Biochemist: How does this antibody Fv sit on its target, a DUF3768 domain-containing protein from Endozoicomonas?

Target: MSEIVKYNDLIRQSLLNLTIKQQLEKAGCRYEINMTASVHHAIENKTGLLQAIAAFDQFNEENDPYGEHDFLNFTFEGHTINAKFDYYAPDLEHGSEDPEDLNKTVRVLTIMLARDYS

Starting design: VH: EVKLVESGGGLVKPGGSLKLSCAASGFTFSNHAMSWVRQTPEKRLEWVVSISNDDSKYYLDSVKGRFTVSRDNARNILYLQMTSLRSEDTAMYFCARRFLGSSGRGGGIDVWGAGTSVTVSS VL: DVLMTQTPLSLPVSLGDQASISCRSSQTVLNKFGFNLLDWFLQKPGQSPKLLIYKASRRASGVPDRFSGSGSGTDFTLKISRVEAEDLGVYYCFQHLDTPLTFGGGTKLEIK

Structure prediction before any mutation:
């Protein structure tokens, strides 16, 4: 399992799990979690949303063609949710030179409505 | 370290048969779809066959009925049985690991073997 | 079948030049979730192909940042900002949205 898949899964699982969050910090994994204003406004049960993201396992060839677990798409409270990882260099302005390398990468999970991206 | 090592190539006359093998190591072979890709003498790359981790098989039309792909997940070996060989089958044959395929066609190609040479000549 | 057309067929350069390689598909390679199933390989002389760029723009592990991929749908570009000797070889684009999976015809990057 690549470092990309491993840390994408751990970051999602850390959303409601302090032990995993501490594990990520001890490993030196830099990450950020962002929720768009539209998700914050439209979703009532935000804890339930984070739980659904943490537990998500419905990856297939269409939504995950490279097996990196870096894109989630599902329905929650009547909305289509997208949760997407992007990999930045430590300056948070450029893409990571090597997303497999923790020291060269900040992993950013953005939780959005599918219509936010259009 | 992921390795793919092909063998079984050679010189064969038209109408002949060969069986290619690819020994895989350094990863969980049974979790990956695998492909054979060939490179012609003109350096054109051509996908030949894929086999999913659930044993679903996909063939280039020009090889259907002549080539059979199979895998032995216990031994980590991918096979290509070629029969009724033609001069246009002359190529370097590469074993290729697909990114990840839990079912169906699988993803892109992330690892290639060194290849085994097949020459079909009268 | 999705036809992949690469231009140019041969690209002579001096070391340090910028290089640009085009790949066009006869049909979109964009799937319903917005992923471009378009990858780039480099085959150096005497070697097998190696993954360079996947998902149109994502560099594979260990690939220098002087390589960049761009484009969407049917029109894709690979750029090398400063060509080095180890970059010489044949570049292939590859689509895996539809069967049969298809490669471009290749672009040979070579010294003037």

Structural biologist: The structures are modelled, so every effect on binding is a prediction, not a measurement. Numbering is sequential along each chain. Target Y66 lies among heavy F99 and light L37, D39, Y54, K55 and H96. Light CDR-L1 covers target P65 and F71, while light K32, K55 and R58 meet acidic side chains.

Biochemist: What about heavy Y58→N and F99→Y with light K32→R and R58→K?

Structural biologist: Heavy Y58 has no stable contact, and heavy F99 rests against target Y66. Light K32 and R58 pair with target E62 and E68, respectively. The variant ranks far worse and cannot be placed reliably, so the cause stays unclear.

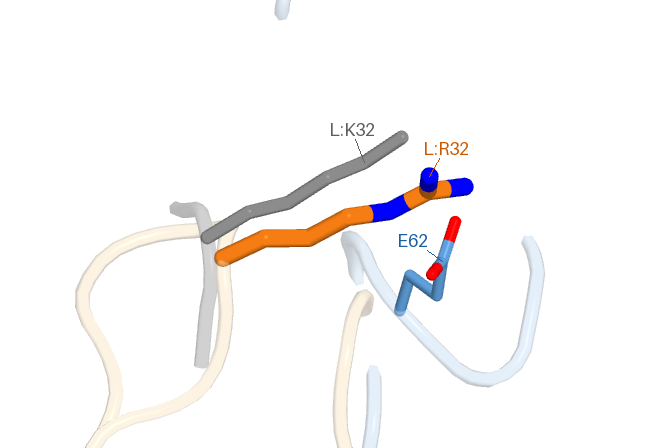
Light K32→R near target E62, overlaid on the earlier pose, with the old side chain gray, the new orange and the target blue. The close-ups each come from a single predicted structure, whose polar contacts are dashed; the description keeps to bonds found in a majority of the models.

Biochemist: And heavy A33→G, N53→S, D55→G and L100→Y?

Structural biologist: Only heavy L100 reaches the target, grazing its G67. The variant ranks better and becomes the parent sequence. Heavy Y100 lies against target M1. Its larger ring may add useful surface, though no mutation is isolated.

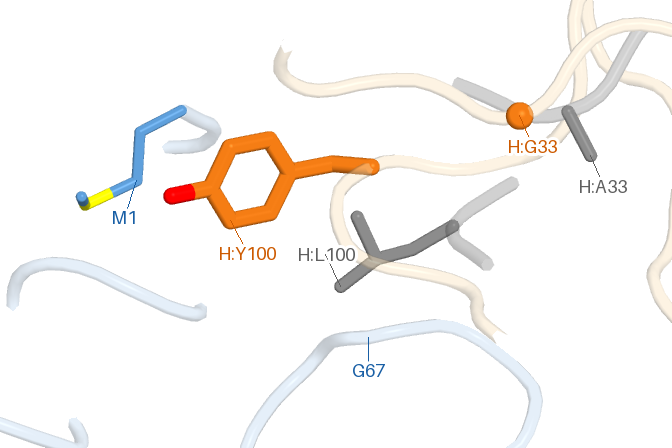
Heavy L100→Y and A33→G with target M1 and G67.

Biochemist: What does light L37→I do?

Structural biologist: The leucine contacts target P65 and Y66. The mutation is predicted to be tolerated, with no gain, so the parent sequence stays. Isoleucine keeps only target P65. Light R58 gains a salt bridge to target D70 while heavy G106 loses a hydrogen bond to target E61, so the changes may cancel.

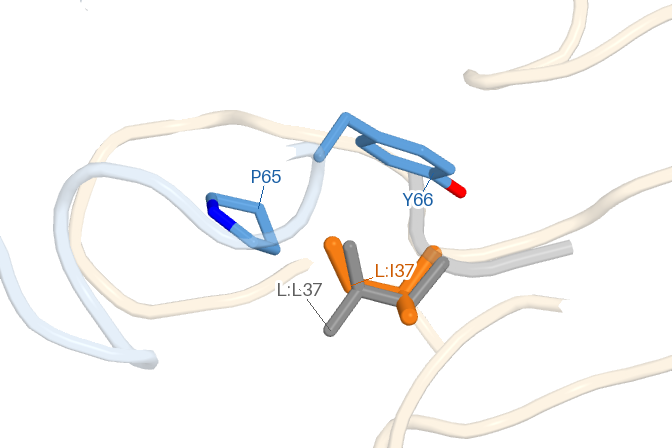
Light L37→I with target P65 and Y66.

Biochemist: How about heavy H32→F and S53→N with light F33→Y and H96→A?

Structural biologist: Neither heavy residue has a lasting contact. Light F33 covers target E62, N63, F71 and N73, and light H96 hydrogen-bonds to target Y66. The modelled interaction gets weaker. Light Y33 keeps its neighbours, but light A96 hardly reaches target Y66, and light K55 loses its backbone bond there. A looser pocket is the likely cost.

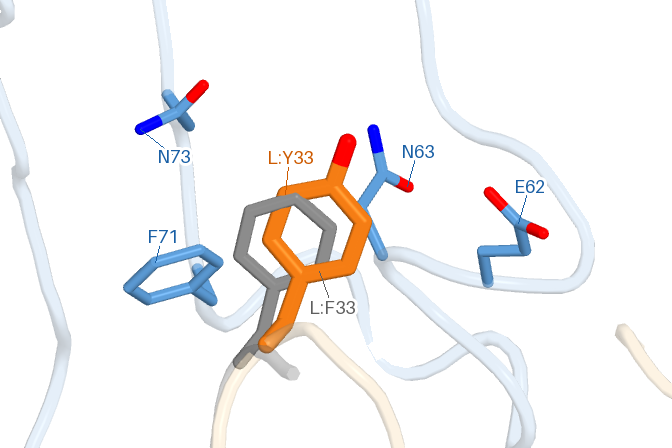
Light F33→Y with target E62, N63, F71 and N73.

Biochemist: And heavy Y100→L and G104→F with light K32→R and F33→R?

Structural biologist: Heavy Y100 contacts target M1, heavy G104 grazes target E61, and both light residues engage target E62. The variant ranks far lower, in a different pose. Heavy L100 leaves target M1, and light R32 makes no salt bridge. Light R33 retains target F71 and bonds to the backbone of target N63. Reduced packing and charge pairing probably contribute.

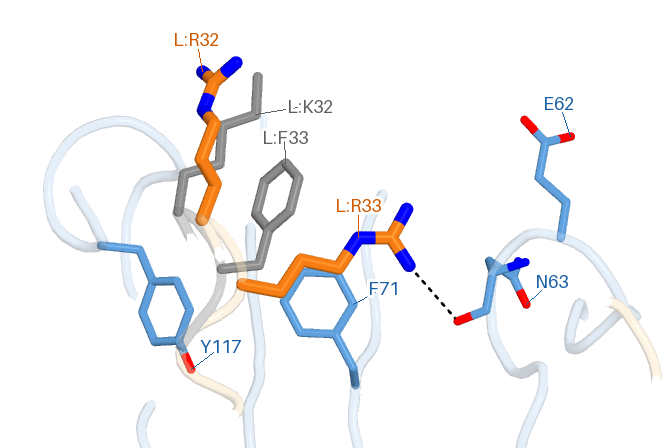
Light F33→R and K32→R with target E62, N63, F71 and Y117, the old binder overlaid on the new pose.

Biochemist: What of heavy Y100→N and S103→E with light K55→R and H96→F?

Structural biologist: Heavy Y100 meets target M1, and heavy S103 skims target E61. Light K55 bridges target E68 and D70, and light H96 bonds to target Y66. The set is predicted to be damaging. Heavy N100 trades target M1 for the backbone of target D64, light R55 loses the bridge to target E68, and light F96 packs but cannot hydrogen-bond. Those losses may outweigh the new contacts.

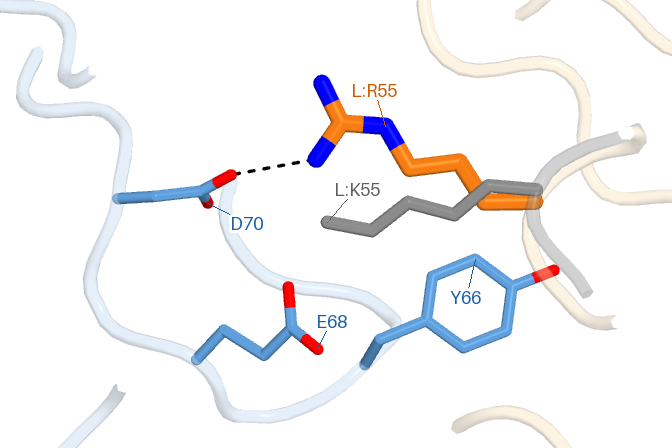
Light K55→R with target Y66, E68 and D70.

Biochemist: And light D39→G, Y54→D, K55→F and R59→S?

Structural biologist: The first three hydrogen-bond to target Y66 or E68, while light R59 brushes target E97. This ranks far worse, with no dependable pose. Removing positive charge and adding an aspartate plausibly suits this acidic patch poorly.

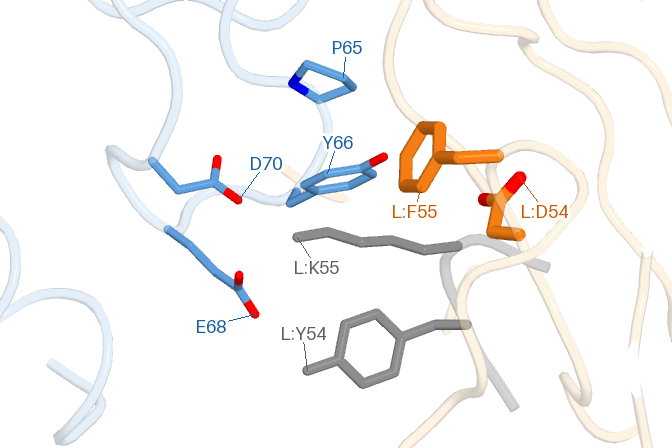
Light K55→F and Y54→D with target P65, Y66, E68 and D70.

Biochemist: What about heavy R105→K with light F35→L, K55→R and R58→V?

Structural biologist: Heavy R105's backbone bonds to target E61, light F35 covers target P65 and F71, and light K55 and R58 pair with target E68. The modelled interaction gets much weaker, and the placement is uncertain. Smaller side chains and lost charge may both matter.

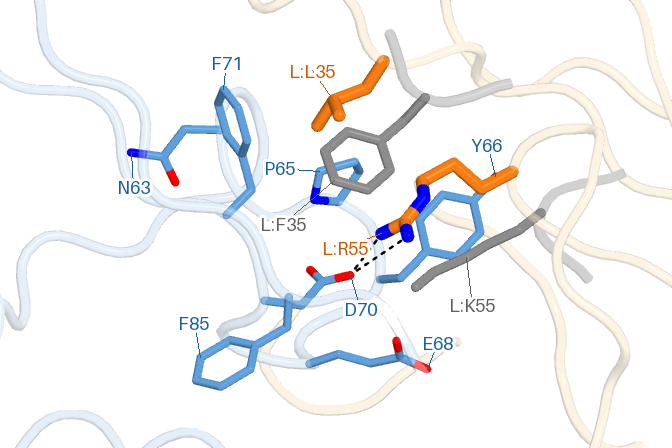
Light K55→R and F35→L with target N63, P65, Y66, E68, D70, F71 and F85.

Biochemist: And heavy D110→S alone?

Structural biologist: This CDR-H3 aspartate has no persistent target contact. The mutation is predicted to be advantageous and joins the parent sequence. Serine has none either, so contacts don't explain it. Less negative charge might help against an acidic site.

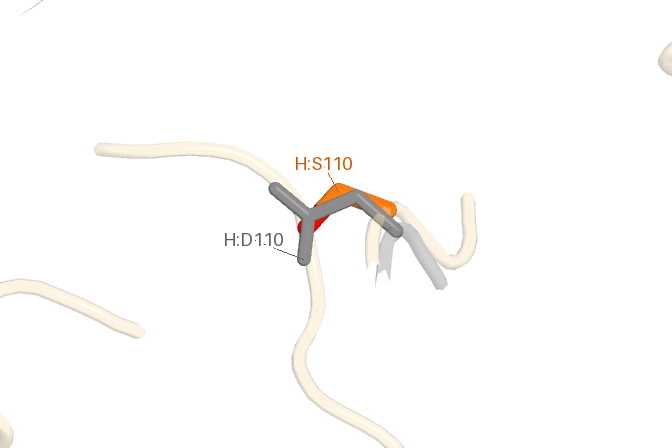
Heavy D110→S, with no target residue close enough to draw.

Biochemist: How about heavy G106→P with light G34→L, F35→W and L38→F?

Structural biologist: Light F35 covers target N63, P65 and F71; the others contact little or nothing. The variant ranks about level and is not kept. Light L34 reaches target Y117 and S118, light W35 adds target D70 and a bond to target N63's backbone, and light F38's backbone bonds to target Y66. The extra contacts bring no evident benefit.

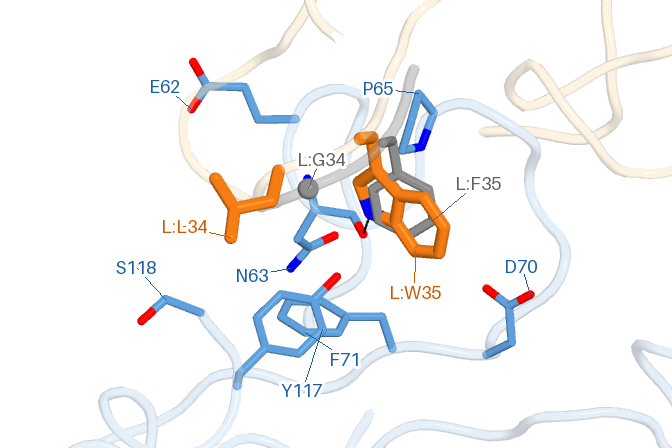
Light F35→W and G34→L with target E62, N63, P65, D70, F71, Y117 and S118.

Biochemist: And heavy H32→Y, G33→A, S53→N and S110→D?

Structural biologist: None of these positions consistently touches the target. The combination is predicted to be severely damaging. They still make no steady contact, and heavy S103 even gains a hydrogen bond to target E61, so contacts offer no explanation. Three mutations undo retained changes, perhaps altering loop shape or charge.

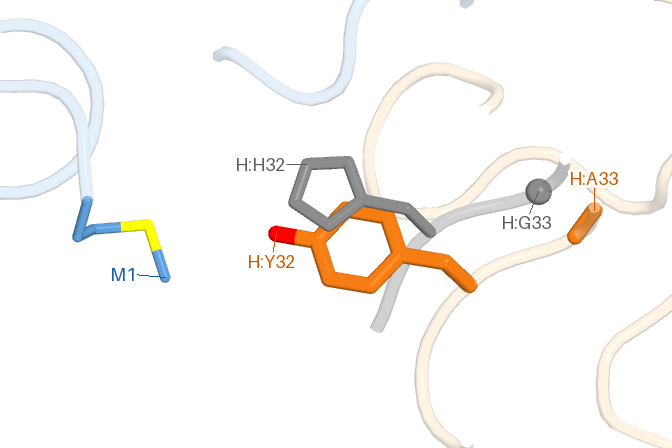
Heavy H32→Y and G33→A with target M1.

Biochemist: What does light L97→Y do?

Structural biologist: This CDR-L3 leucine lacks a stable target contact. The ranking hardly moves, and the parent sequence stands. Tyrosine also stays clear, probably why it is tolerated. Elsewhere, heavy Y100 gains target V5 and light R59 loses its bond to target E97.

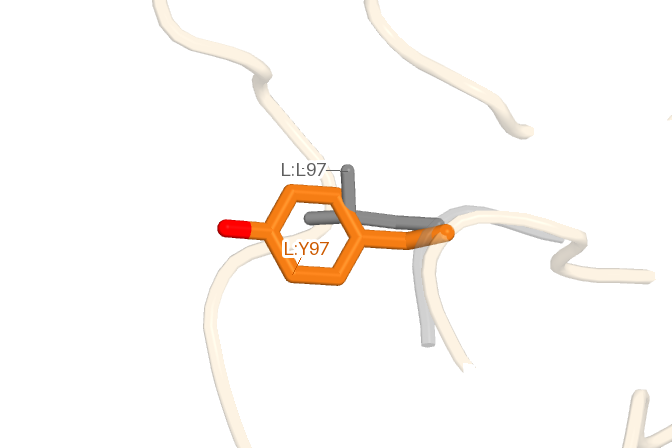
Light L97→Y, with no target residue near enough to show.

Biochemist: And light F35→M, L37→I, R58→K and R59→I?

Structural biologist: The first two share target P65, light R58 pairs with target E68, and light R59 bonds to target E97's backbone. The variant ranks lower. Light M35 loses target N63, light I37 loses target Y66, and light K58 and I59 disengage. Light K55 also loses its bridge to target E68, so leaving that acid unpaired may matter.

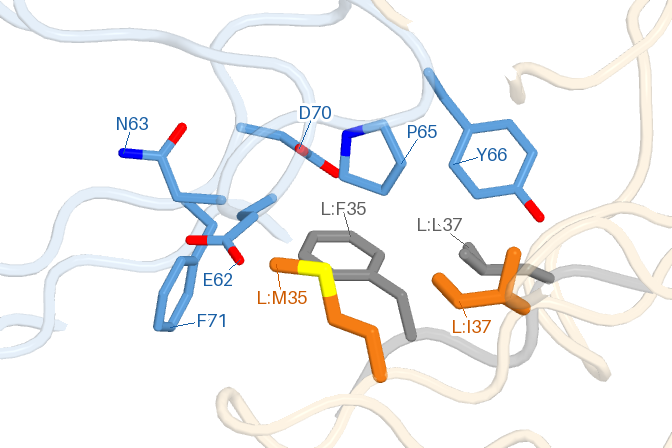
Light F35→M and L37→I with target E62, N63, P65, Y66, D70 and F71.

Biochemist: What of heavy G106→S with light F33→D, D39→S and K55→L?

Structural biologist: Heavy G106 grazes target E61, light F33 lies over the patch around target E62, and light D39 and K55 hold target Y66. The modelled interaction gets far weaker, without a trustworthy pose. Likely causes include placing an acid beside target E62 and removing the lysine's salt bridges.

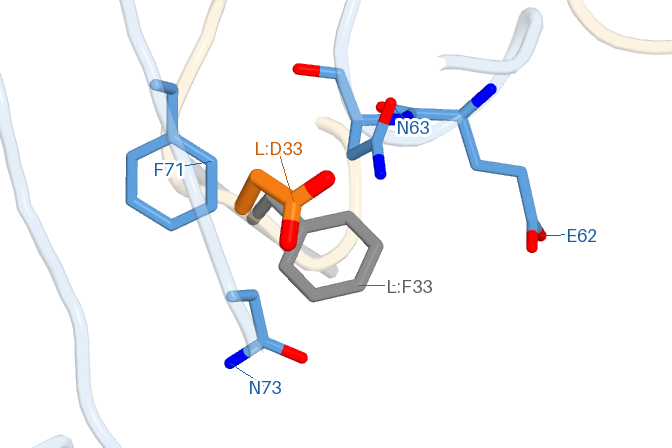
Light F33→D, overlaid on the earlier pose, with target E62, N63, F71 and N73.

Biochemist: And light R58→L alone?

Structural biologist: The arginine pairs with target E68 and leans on target Y87 and P99. Leucine ranks worse and keeps none of these contacts. Both reach and charge probably count, and since lysine also disengaged in a combined variant, arginine's flat, charged tip may fit especially well.

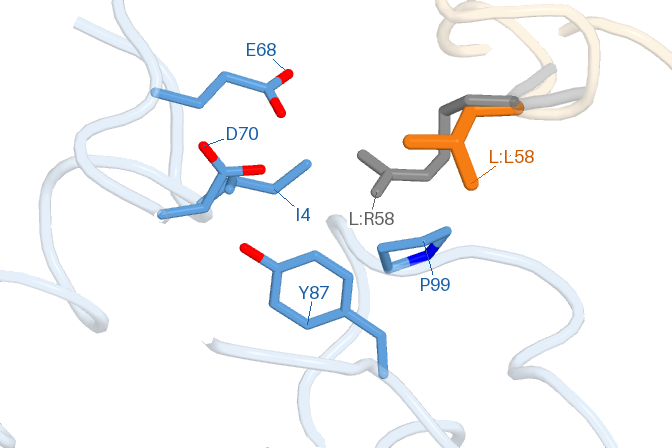
Light R58→L with target I4, E68, D70, Y87 and P99.

Biochemist: What about heavy S103→F?

Structural biologist: The serine only skims target E61. The mutation is predicted to be tolerated, without advantage, and is not kept. Phenylalanine makes the same glancing contact, suggesting a peripheral position.

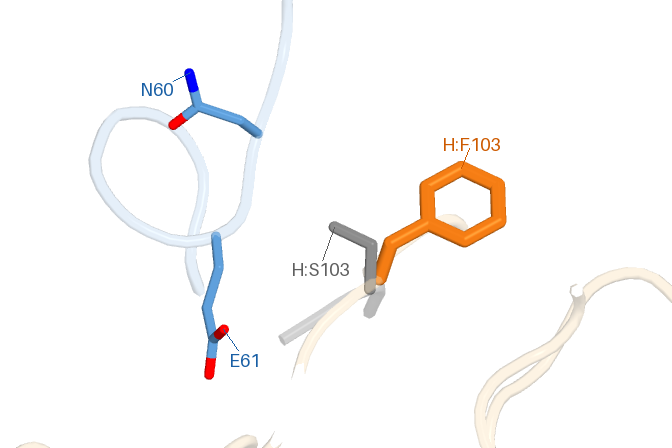
Heavy S103→F with target N60 and E61.

Biochemist: Which design ranks highest overall?

Structural biologist: The one carrying heavy A33→G, N53→S, D55→G, L100→Y and D110→S, with the light chain unchanged. It ranks better than the start, and its predicted interface is moderately confident.

Final design: VH: EVKLVESGGGLVKPGGSLKLSCAASGFTFSNHGMSWVRQTPEKRLEWVVSISSDGSKYYLDSVKGRFTVSRDNARNILYLQMTSLRSEDTAMYFCARRFYGSSGRGGGISVWGAGTSVTVSS VL: DVLMTQTPLSLPVSLGDQASISCRSSQTVLNKFGFNLLDWFLQKPGQSPKLLIYKASRRASGVPDRFSGSGSGTDFTLKISRVEAEDLGVYYCFQHLDTPLTFGGGTKLEIK

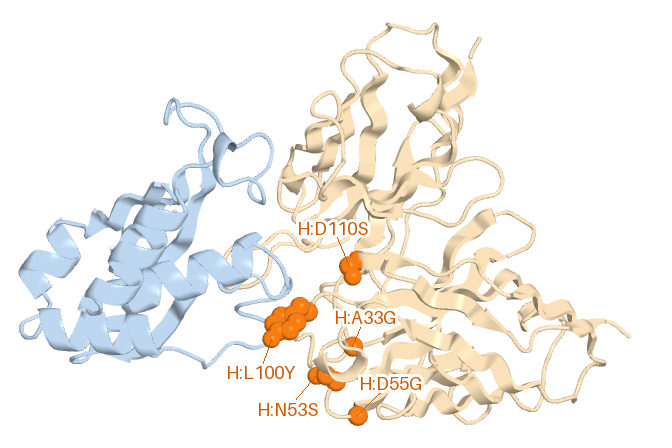
The final complex, target pale blue and binder pale orange, with side chains that differ from the start as orange spheres.

Biochemist: So what does this target want from a binder?

Structural biologist: The predictions favor enclosing target Y66 with hydrophobic packing from heavy F99 and light L37 and Y54, plus hydrogen bonds from light D39 and H96. They favor aromatics at light 33 and 35 over target F71, and positive light K32, K55 and R58 against target E62, E68 and D70. Light R58 has single-mutation support; the rest is inferred mostly from contacts and combined variants.

In the heavy chain, they favor serine over aspartate at 110 and, as a group, tyrosine at 100 with small residues at 33, 53 and 55. They argue against stripping the light chain's positive charges, adding acids opposite the target's acidic loop, or removing hydrogen bonds to target Y66.